Mutating a minibinder against an NYN domain-containing protein

The target is an NYN domain-containing protein from the Patescibacteria group.

Target sequence: MKRKAKVYIDGANIFYTQRKLGWSVDWVKAKIHLTKDYEIIEVRYYTGIKDHDEKMKRYLEYFDHIGIVAITKPLKKIRSTSGFIFKSNFDVEMTMDMLLDRTSTEDIILFSGDSDFQHLTRKLQTLGKRVIVYSSRKTLSWELKLAADRYVFLEDIRTEIERIKKPPPEGGVL

Starting binder: QAEELYAKLDALKAKGYAILNELAATGGSDDDDDDDDDDDDDDYSGGSSASRARRRYLRRQLRKVLRQMYDASDELPALEQQ

The two are predicted to dock like this:
């Protein structure tokens, strides 16, 4: 009997993690991988967006097509020593969404390595939930690793979840 | 009962998202100070000073909402075990 789970994906953290790994997650393959052990009730992806970002627009359309609920907000323009950078932080939104999980789900699957989720993780455990963290050996914080009920390194399941780019069209050189 | 507690949590979440939506609507166009909670300088100008004060107020309210959600959720296990 598979345990019911909700999946929460910290888009900014996973984007950073993918850059450190040198490969990207295919979220269809990741969902399939998770269904081996879980009945997946919902998948939420939290990400900031810039105005008129065509790549992000297509990415959000992809998520809608594969049944991932995208939670978005405008990226913040942050002053830095090299000019401006764009940031978004979803810790509060994710915290509120996870605390108020009224469904019969037993498990919370968190795609993030951010130590800011340590307190939430321990709180969810007092509410009878298990917290399973998916992250990288390179980016999983020590605090979150210690707090989680279980953790899975993306490197260890790469062959199951890696996004494979299409070869160029035939008109190009192979 | 548990139903009343869930209604309270629902109301708190709705309040939290309303605050977040207002912060998101204004945060991209102004300087986004990483929150100095003691920056309460009484500035007579109405423009950017009032906008910074409003955002600080909203962030304080958001932290209050989160604290209330954590506190209310503490009662869930006891009620559901009854």
């Amino acid at each position: 009997m598979k345990r019911k789970a909700k999946v929460y994906i910290d888009g900014a953290n996973i984007f950073y993690t993918q850059r450190k790994l040198g490969w990207s997650v295919d979220w269809v393959k990741a969902k399939i991988h998770l269904t081996k052990d879980y009945e997946i009730i919902e998948v939420r992806y939290y990400t900031g967006i810039k105005d008129h970002d065509e790549k992000m627009k297509r990415y959000l359309e992809y998520f809608d097509h594969i049944g991932i609920v995208a939670i978005t907000k405008p990226l913040k323009k942050i002053r830095s020593t090299s000019g401006f950078i764009f940031k978004s932080n979803f810790d509060v939104e994710m915290t509120m969404d996870m605390l108020l999980d009224r469904t019969s789900t037993e498990d919370i699957i968190l795609f993030s390595g951010d130590s800011d989720f340590q307190h939430l993780t321990r709180k969810l455990q007092t509410l009878g939930k298990r917290v399973i963290v998916y992250s990288s050996r390179k980016t999983l914080s020590w605090e979150l690793k210690l707090a989680a009920d279980r953790y899975v390194f993306l490197e260890d399941i790469r062959t199951e979840i890696e996004r494979i780019k299409k070869p160029p069209p035939e008109g190009g050189v192979l | 009962q548990a139903e009343e507690l869930y209604a309270k949590l629902d109301a708190l979440k709705a309040k939290g998202y309303a605050i977040l939506n207002e912060l998101a609507a204004t945060g991209g166009s102004d300087d986004d100070d990483d929150d100095d909670d003691d920056d309460d300088d009484d500035d007579y100008s109405g423009g950017s000073s009032a906008s910074r004060a409003r955002r600080r107020y909203l962030r304080r309210q958001l932290r209050k909402v989160l604290r209330q959600m954590y506190d209310a959720s503490d009662e869930l296990p006891a009620l559901e075990q009854q």

All structures and binding effects here are model predictions, so experiments could show something different.

Round 1 is Y6H/M69I, and predicted affinity is far lower. In the starting binder, Y6 lies against target R102 and M69 against target M96, one from each helix. The variant cannot be placed reliably, so its contacts are unknown. A smaller ring and a shorter, branched side chain may reach those partners less well.

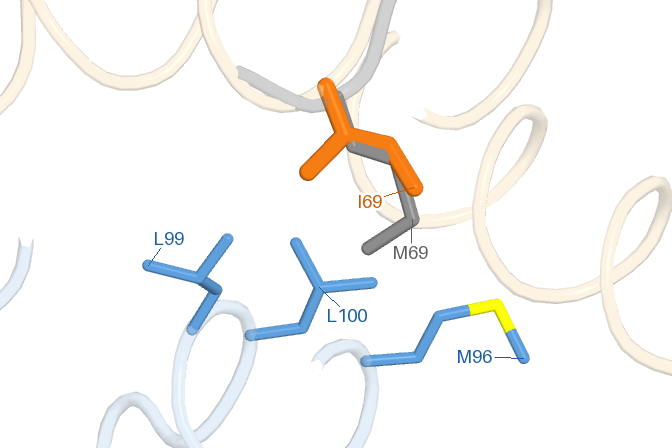
M69I near target M96, L99 and L100, with the old side chain in gray, the new one in orange and target residues in blue. Here and below, any dashes link polar atoms that lie close in one sampled model; the discussion ignores those that don't recur across predictions.

Round 2, A24G/S73G, gives much lower predicted affinity. Binder A24 has no steady partner, while S73 hydrogen bonds to target K123 and touches L127. No dependable binding mode emerges. Glycine removes the serine hydroxyl and tends to destabilize helices, which could matter at both positions.

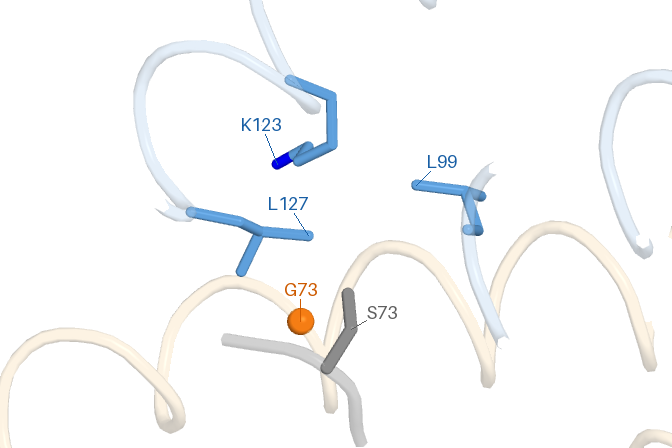
S73G beside target L99, K123 and L127.

With Y70S/S73I in round 3, predicted affinity is again far lower. Binder Y70, on the second helix, nestles among target T95, L99, H119 and K123. The variant's position is uncertain, but serine could hardly fill that space, so the result says little about isoleucine at 73.

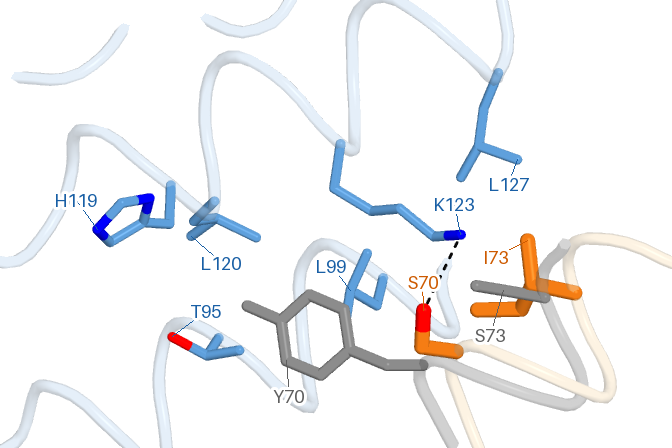
Y70S/S73I with target T95, L99, H119, L120, K123 and L127.

Round 4 brings E3I/K13N/Y70Q/D74Y, and predicted affinity is much lower. Binder E3 has no regular contact, but K13 forms a salt bridge with target D97, and D74 forms one with target K123. Both charges go, along with the ring at 70. Any of these losses could explain why the model finds no clear arrangement.

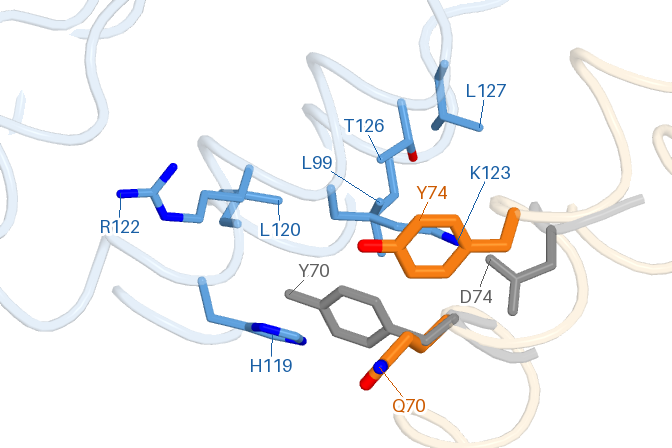
Y70Q/D74Y near target L99, H119, K123 and L127, with the variant overlaid on the earlier design's pose.

For L66M/M69I/Y70W/D74F in round 5, predicted affinity is lower. Binder L66 and M69 normally cover target V92 and M96. The replacements are all hydrophobic, yet the complex is poorly defined. Shape may matter as much as greasiness here, and phenylalanine cannot keep the salt bridge to target K123.

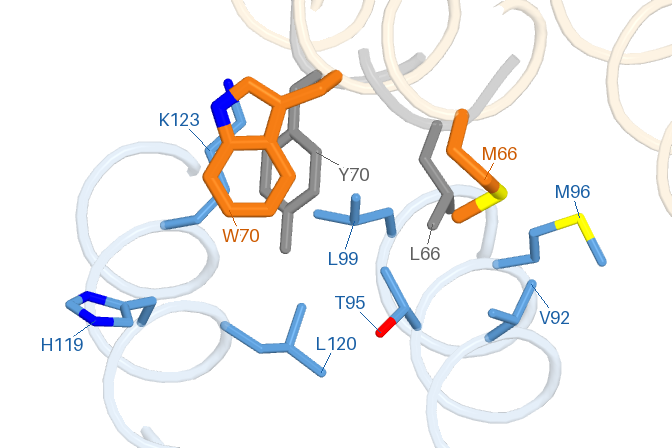
Y70W and L66M among target V92, T95, M96, L99 and K123.

Round 6 tests Y6H/D10F/D32L/L62Y, with far lower predicted affinity and no trustworthy placement. D10F removes the charge that pairs with target R102, also the partner of binder Y6. L62Y puts a bulky ring where leucine meets target V92, while binder D32 is a loop residue without a steady contact. The effects cannot be separated.

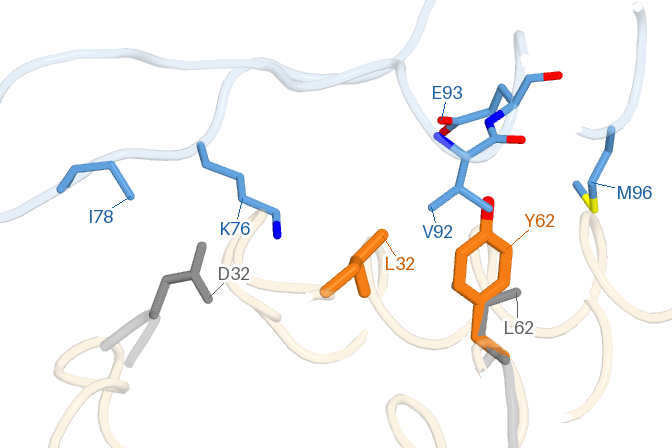
L62Y and D32L near target K76, I78, V92, E93 and M96, with the variant superimposed on the earlier pose.

Round 7 is Y70W/D74F, and predicted affinity comes out much lower. This pair is enough to leave the binding mode unresolved without the other mutations of round 5. Tryptophan may be too large for the site around target L99 and H119, or the lost salt bridge to K123 may be responsible. Nothing in the contacts explains why round 5 suffers less.

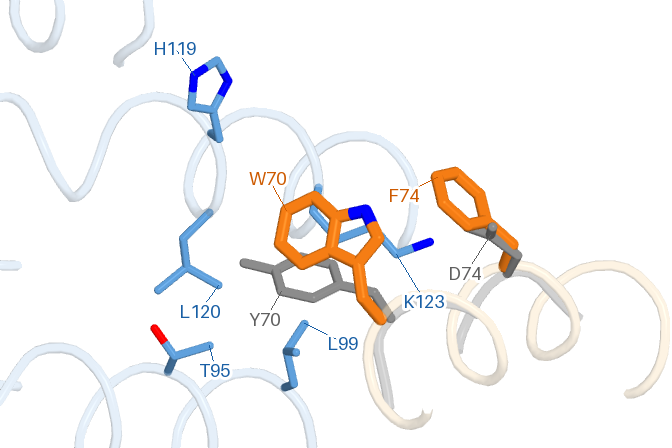
Y70W/D74F with target T95, L99, H119, L120 and K123.

L9M/D10F/Y17H/Y70G, in round 8, leaves predicted affinity far lower. Binder L9 touches target L100, and Y17 lies across target E93 and M96 while hydrogen bonding to D97. Shortening Y17, removing the charge at 10 and deleting the side chain at 70 probably undermine both helices' contacts. The variant has no reliable placement.

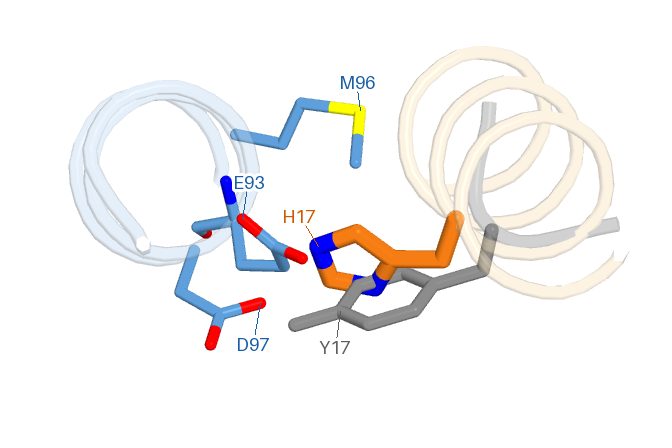
Y17H near target E93, M96 and D97, with the variant laid over the earlier pose.

Round 9 tries A24Q/Y70F, and predicted affinity is higher. The binder shifts, and Q24 reaches target K73, where alanine had no steady partner. F70 keeps target T95, L99 and K123, including a backbone hydrogen bond to K123, and touches L120 in place of H119. A ring without the hydroxyl plausibly suits this largely nonpolar spot, though glutamine's reach may also contribute. This becomes the incumbent, and both mutations carry forward.

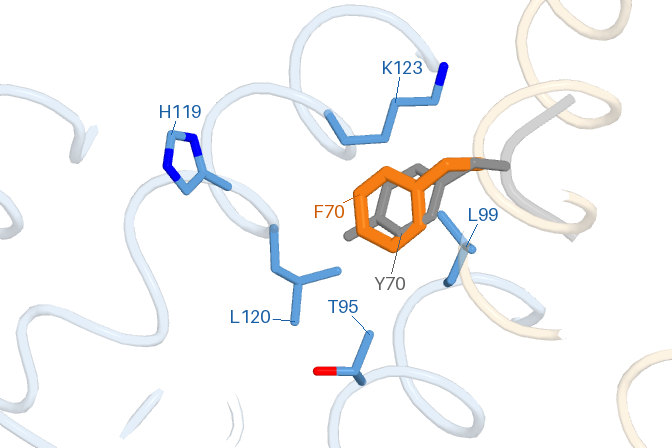
Y70F among target T95, L99, H119, L120 and K123.

In round 10, Y6F/K13L has lower predicted affinity than the new incumbent. The binder moves, with F6 still against target R102. L13 retains lysine's contacts with target M96 and L100 but loses D97 and its salt bridge. Leaving that acid without this polar partner is a likely cost, although Y6F is not tested alone.

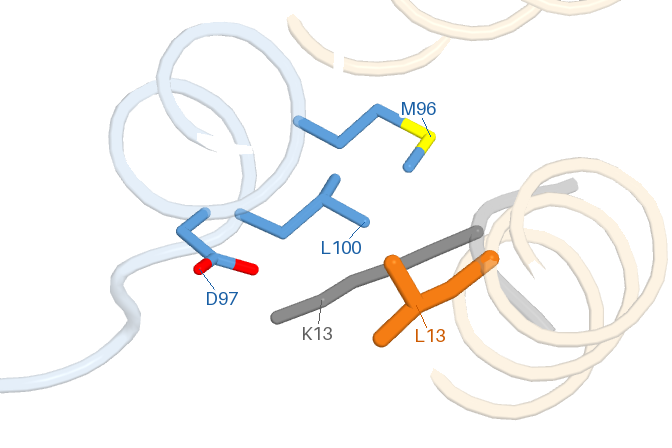
K13L beside target M96, D97 and L100.

Round 11 is K13H/D33N, and predicted affinity is higher. Binder H13 still meets target M96 and L100, and replaces the salt bridge to D97 with a hydrogen bond. Histidine offers a flat face and a polar nitrogen, which may suit this mixed patch. The pose adjusts, and binder L9 leaves target L100. Loop position 33 has no steady contact before or after, though an indirect effect is possible. Both mutations join the incumbent.

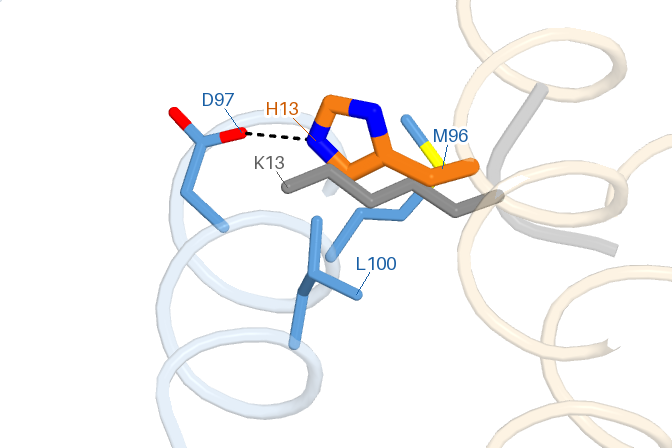
K13H beside target M96, D97 and L100.

With H13K/D30A in round 12, predicted affinity is lower. Binder K13 regains the salt bridge to target D97 but loses M96, and A30 in the loop touches target V92. As the binder shifts, its L9 returns to target L100 and its D10 pairs with target R102, while its Q24 leaves target P74. Extra salt bridges thus do not guarantee a gain. The result fits a preference for histidine, with D30A a possible contributor.

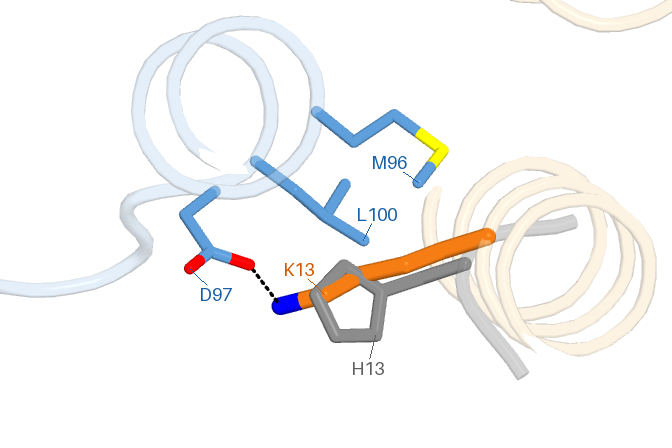
H13K with target M96, D97 and L100.

Round 13, L23M/Q24E/D30P/F70L, also gives lower predicted affinity. Binder L70 keeps target L99 and K123 but loses T95 and H119, suggesting that leucine underfills the site. E24 gains a salt bridge to target K76 but gives up glutamine's hydrogen bond to the backbone of target P74, which a carboxylate could not donate. M23 loses a faint contact with target K76, and P30 only grazes target R79.

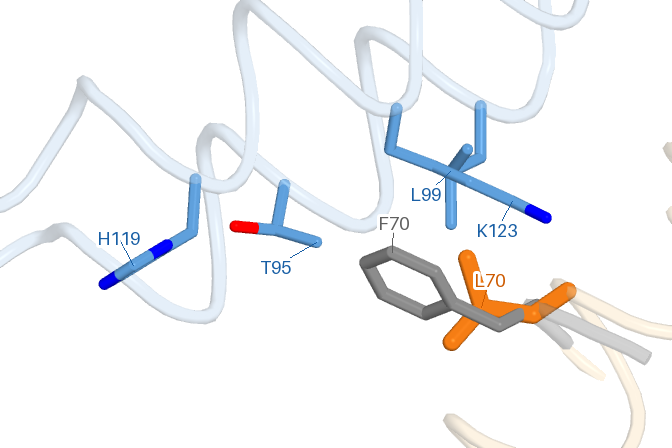
F70L among target T95, L99, H119 and K123.

For D30N/S73N in round 14, predicted affinity is lower. Binder N30 gains hydrogen bonds to target E93 and the backbone of N89. N73 keeps serine's contact with target L127 and hydrogen bonds to R102 and the backbone of L99, while binder F70 loses its backbone bond to target K123. These contacts do not readily explain the decline, though burying polar amides costs favorable interactions with water.

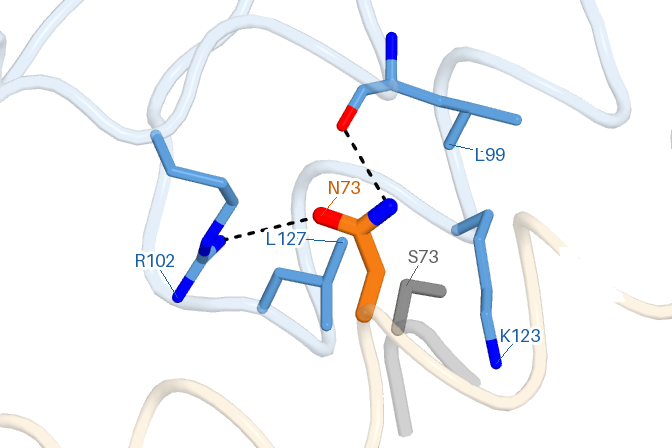
S73N near target L99, R102, K123 and L127.

Round 15 introduces L9K/L23F/L62R/E80Q, and predicted affinity is much lower. The model cannot settle on a complex. In the incumbent, binder L9 adjoins target R102 and L62 covers target V92, so the mutations could put like charges together and a charge against a nonpolar surface. Binder L23 only brushes target K76, and E80 has no steady partner.

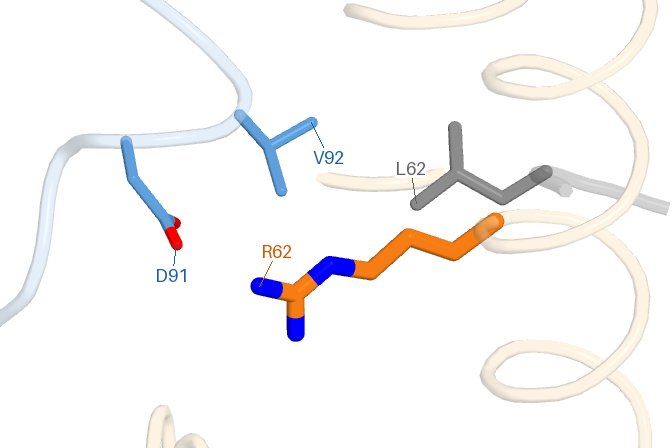
L62R near target D91 and V92.

L20H/S73D, in round 16, yields far lower predicted affinity. Binder L20 rests against target V92 and E93, and S73 against target L127. The variant's placement is unreliable, but a polar ring beside valine and an acid beside leucine both look like poor chemical matches.

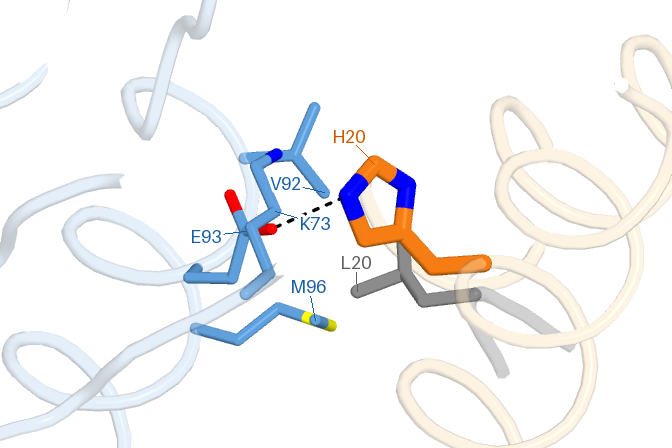
L20H near target K73, V92, E93 and M96.

Round 17 is D34I/K64E/S73V/P77V, and predicted affinity is higher. Binder I34 gives the loop a hydrophobic contact with target I78, where aspartate had no steady one. V73 and V77 both keep target L127, adding K123 and T126 respectively, and replacing proline may also steady the second helix. Position 64 stays out of regular contact. In the shifted pose, binder D10 pairs with target R102 again and F70 loses its backbone bond to target K123. Better nonpolar coverage is a reasonable explanation, but no mutation is isolated. All four enter the incumbent.

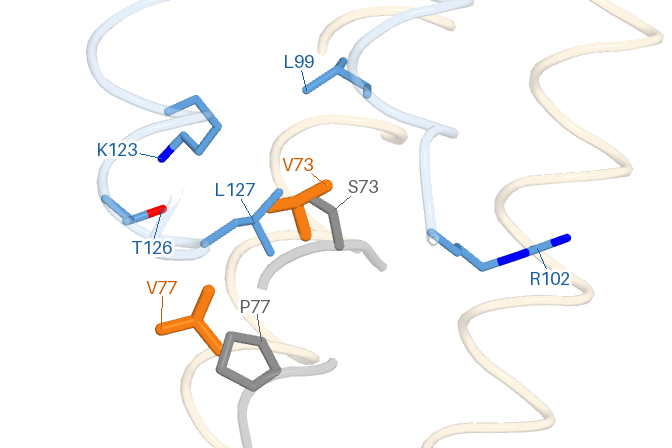
S73V/P77V with target L99, R102, K123, T126 and L127.

Round 18 tests L9A/Q24L/D36L/L66A, and predicted affinity is far lower, with no convincing binding mode. Leucine cannot reproduce binder Q24's hydrogen bond to the backbone of target P74, and alanine at 66 probably leaves a gap over target V92 and M96. Binder L9 only skims target L100, though it might support the fold, and D36 has no steady contact.

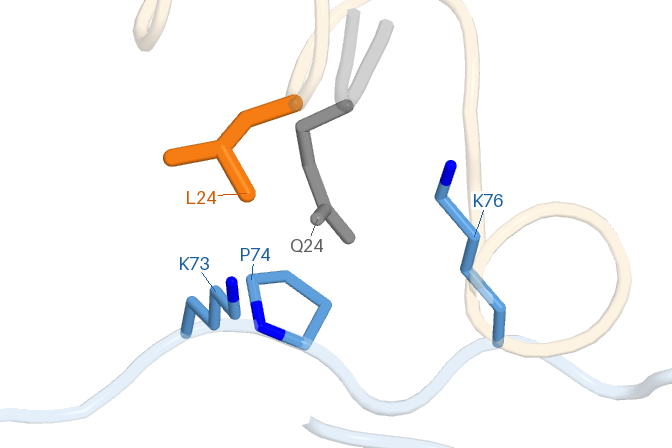
Q24L near target K73, P74 and K76, with the variant overlaid on the earlier pose.

The best design overall is the round 17 incumbent, carrying K13H/A24Q/D33N/D34I/K64E/Y70F/S73V/P77V. Its predicted affinity is far higher than the starting binder's, and its interface is modelled with confidence.

Final binder: QAEELYAKLDALHAKGYAILNELQATGGSDDDNIDDDDDDDDDYSGGSSASRARRRYLRRQLREVLRQMFDAVDELVALEQQ

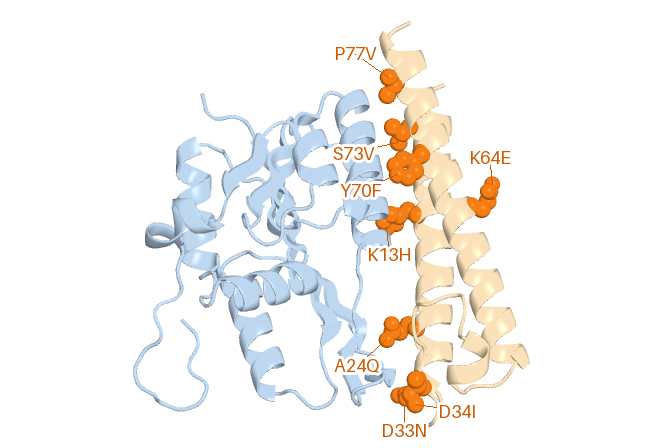
The whole final complex, with the target in pale blue, the binder in pale orange and side chains that differ from the start as orange spheres.

The predictions favor a binder that covers the target's helical face with well-sized nonpolar side chains. Binder L20, L62, L66 and M69 cover the stretch formed by target V92, M96 and L99. A phenylalanine at binder 70 fits among target T95, L99, H119, L120 and K123. Valines at binder 73 and 77 suit the area around target L127, and isoleucine at 34 reaches target I78.

Around that core, the favored design has specific polar partners. Binder H13 and Y17 hydrogen bond to target D97 while also covering M96. Binder D10 and D74 pair with target R102 and K123, with Y6 also lying against R102, and binder Q24 bonds to the backbone of target P74.

Since every variant combines mutations, the cautions are inferences. The predictions lean against shrinking or enlarging the ring at binder 70, putting glycine in the helices, placing polar or charged groups against target V92 and L127, and swapping the polar partners for hydrophobic residues. Nor do they reward added hydrogen bonds or salt bridges for their own sake.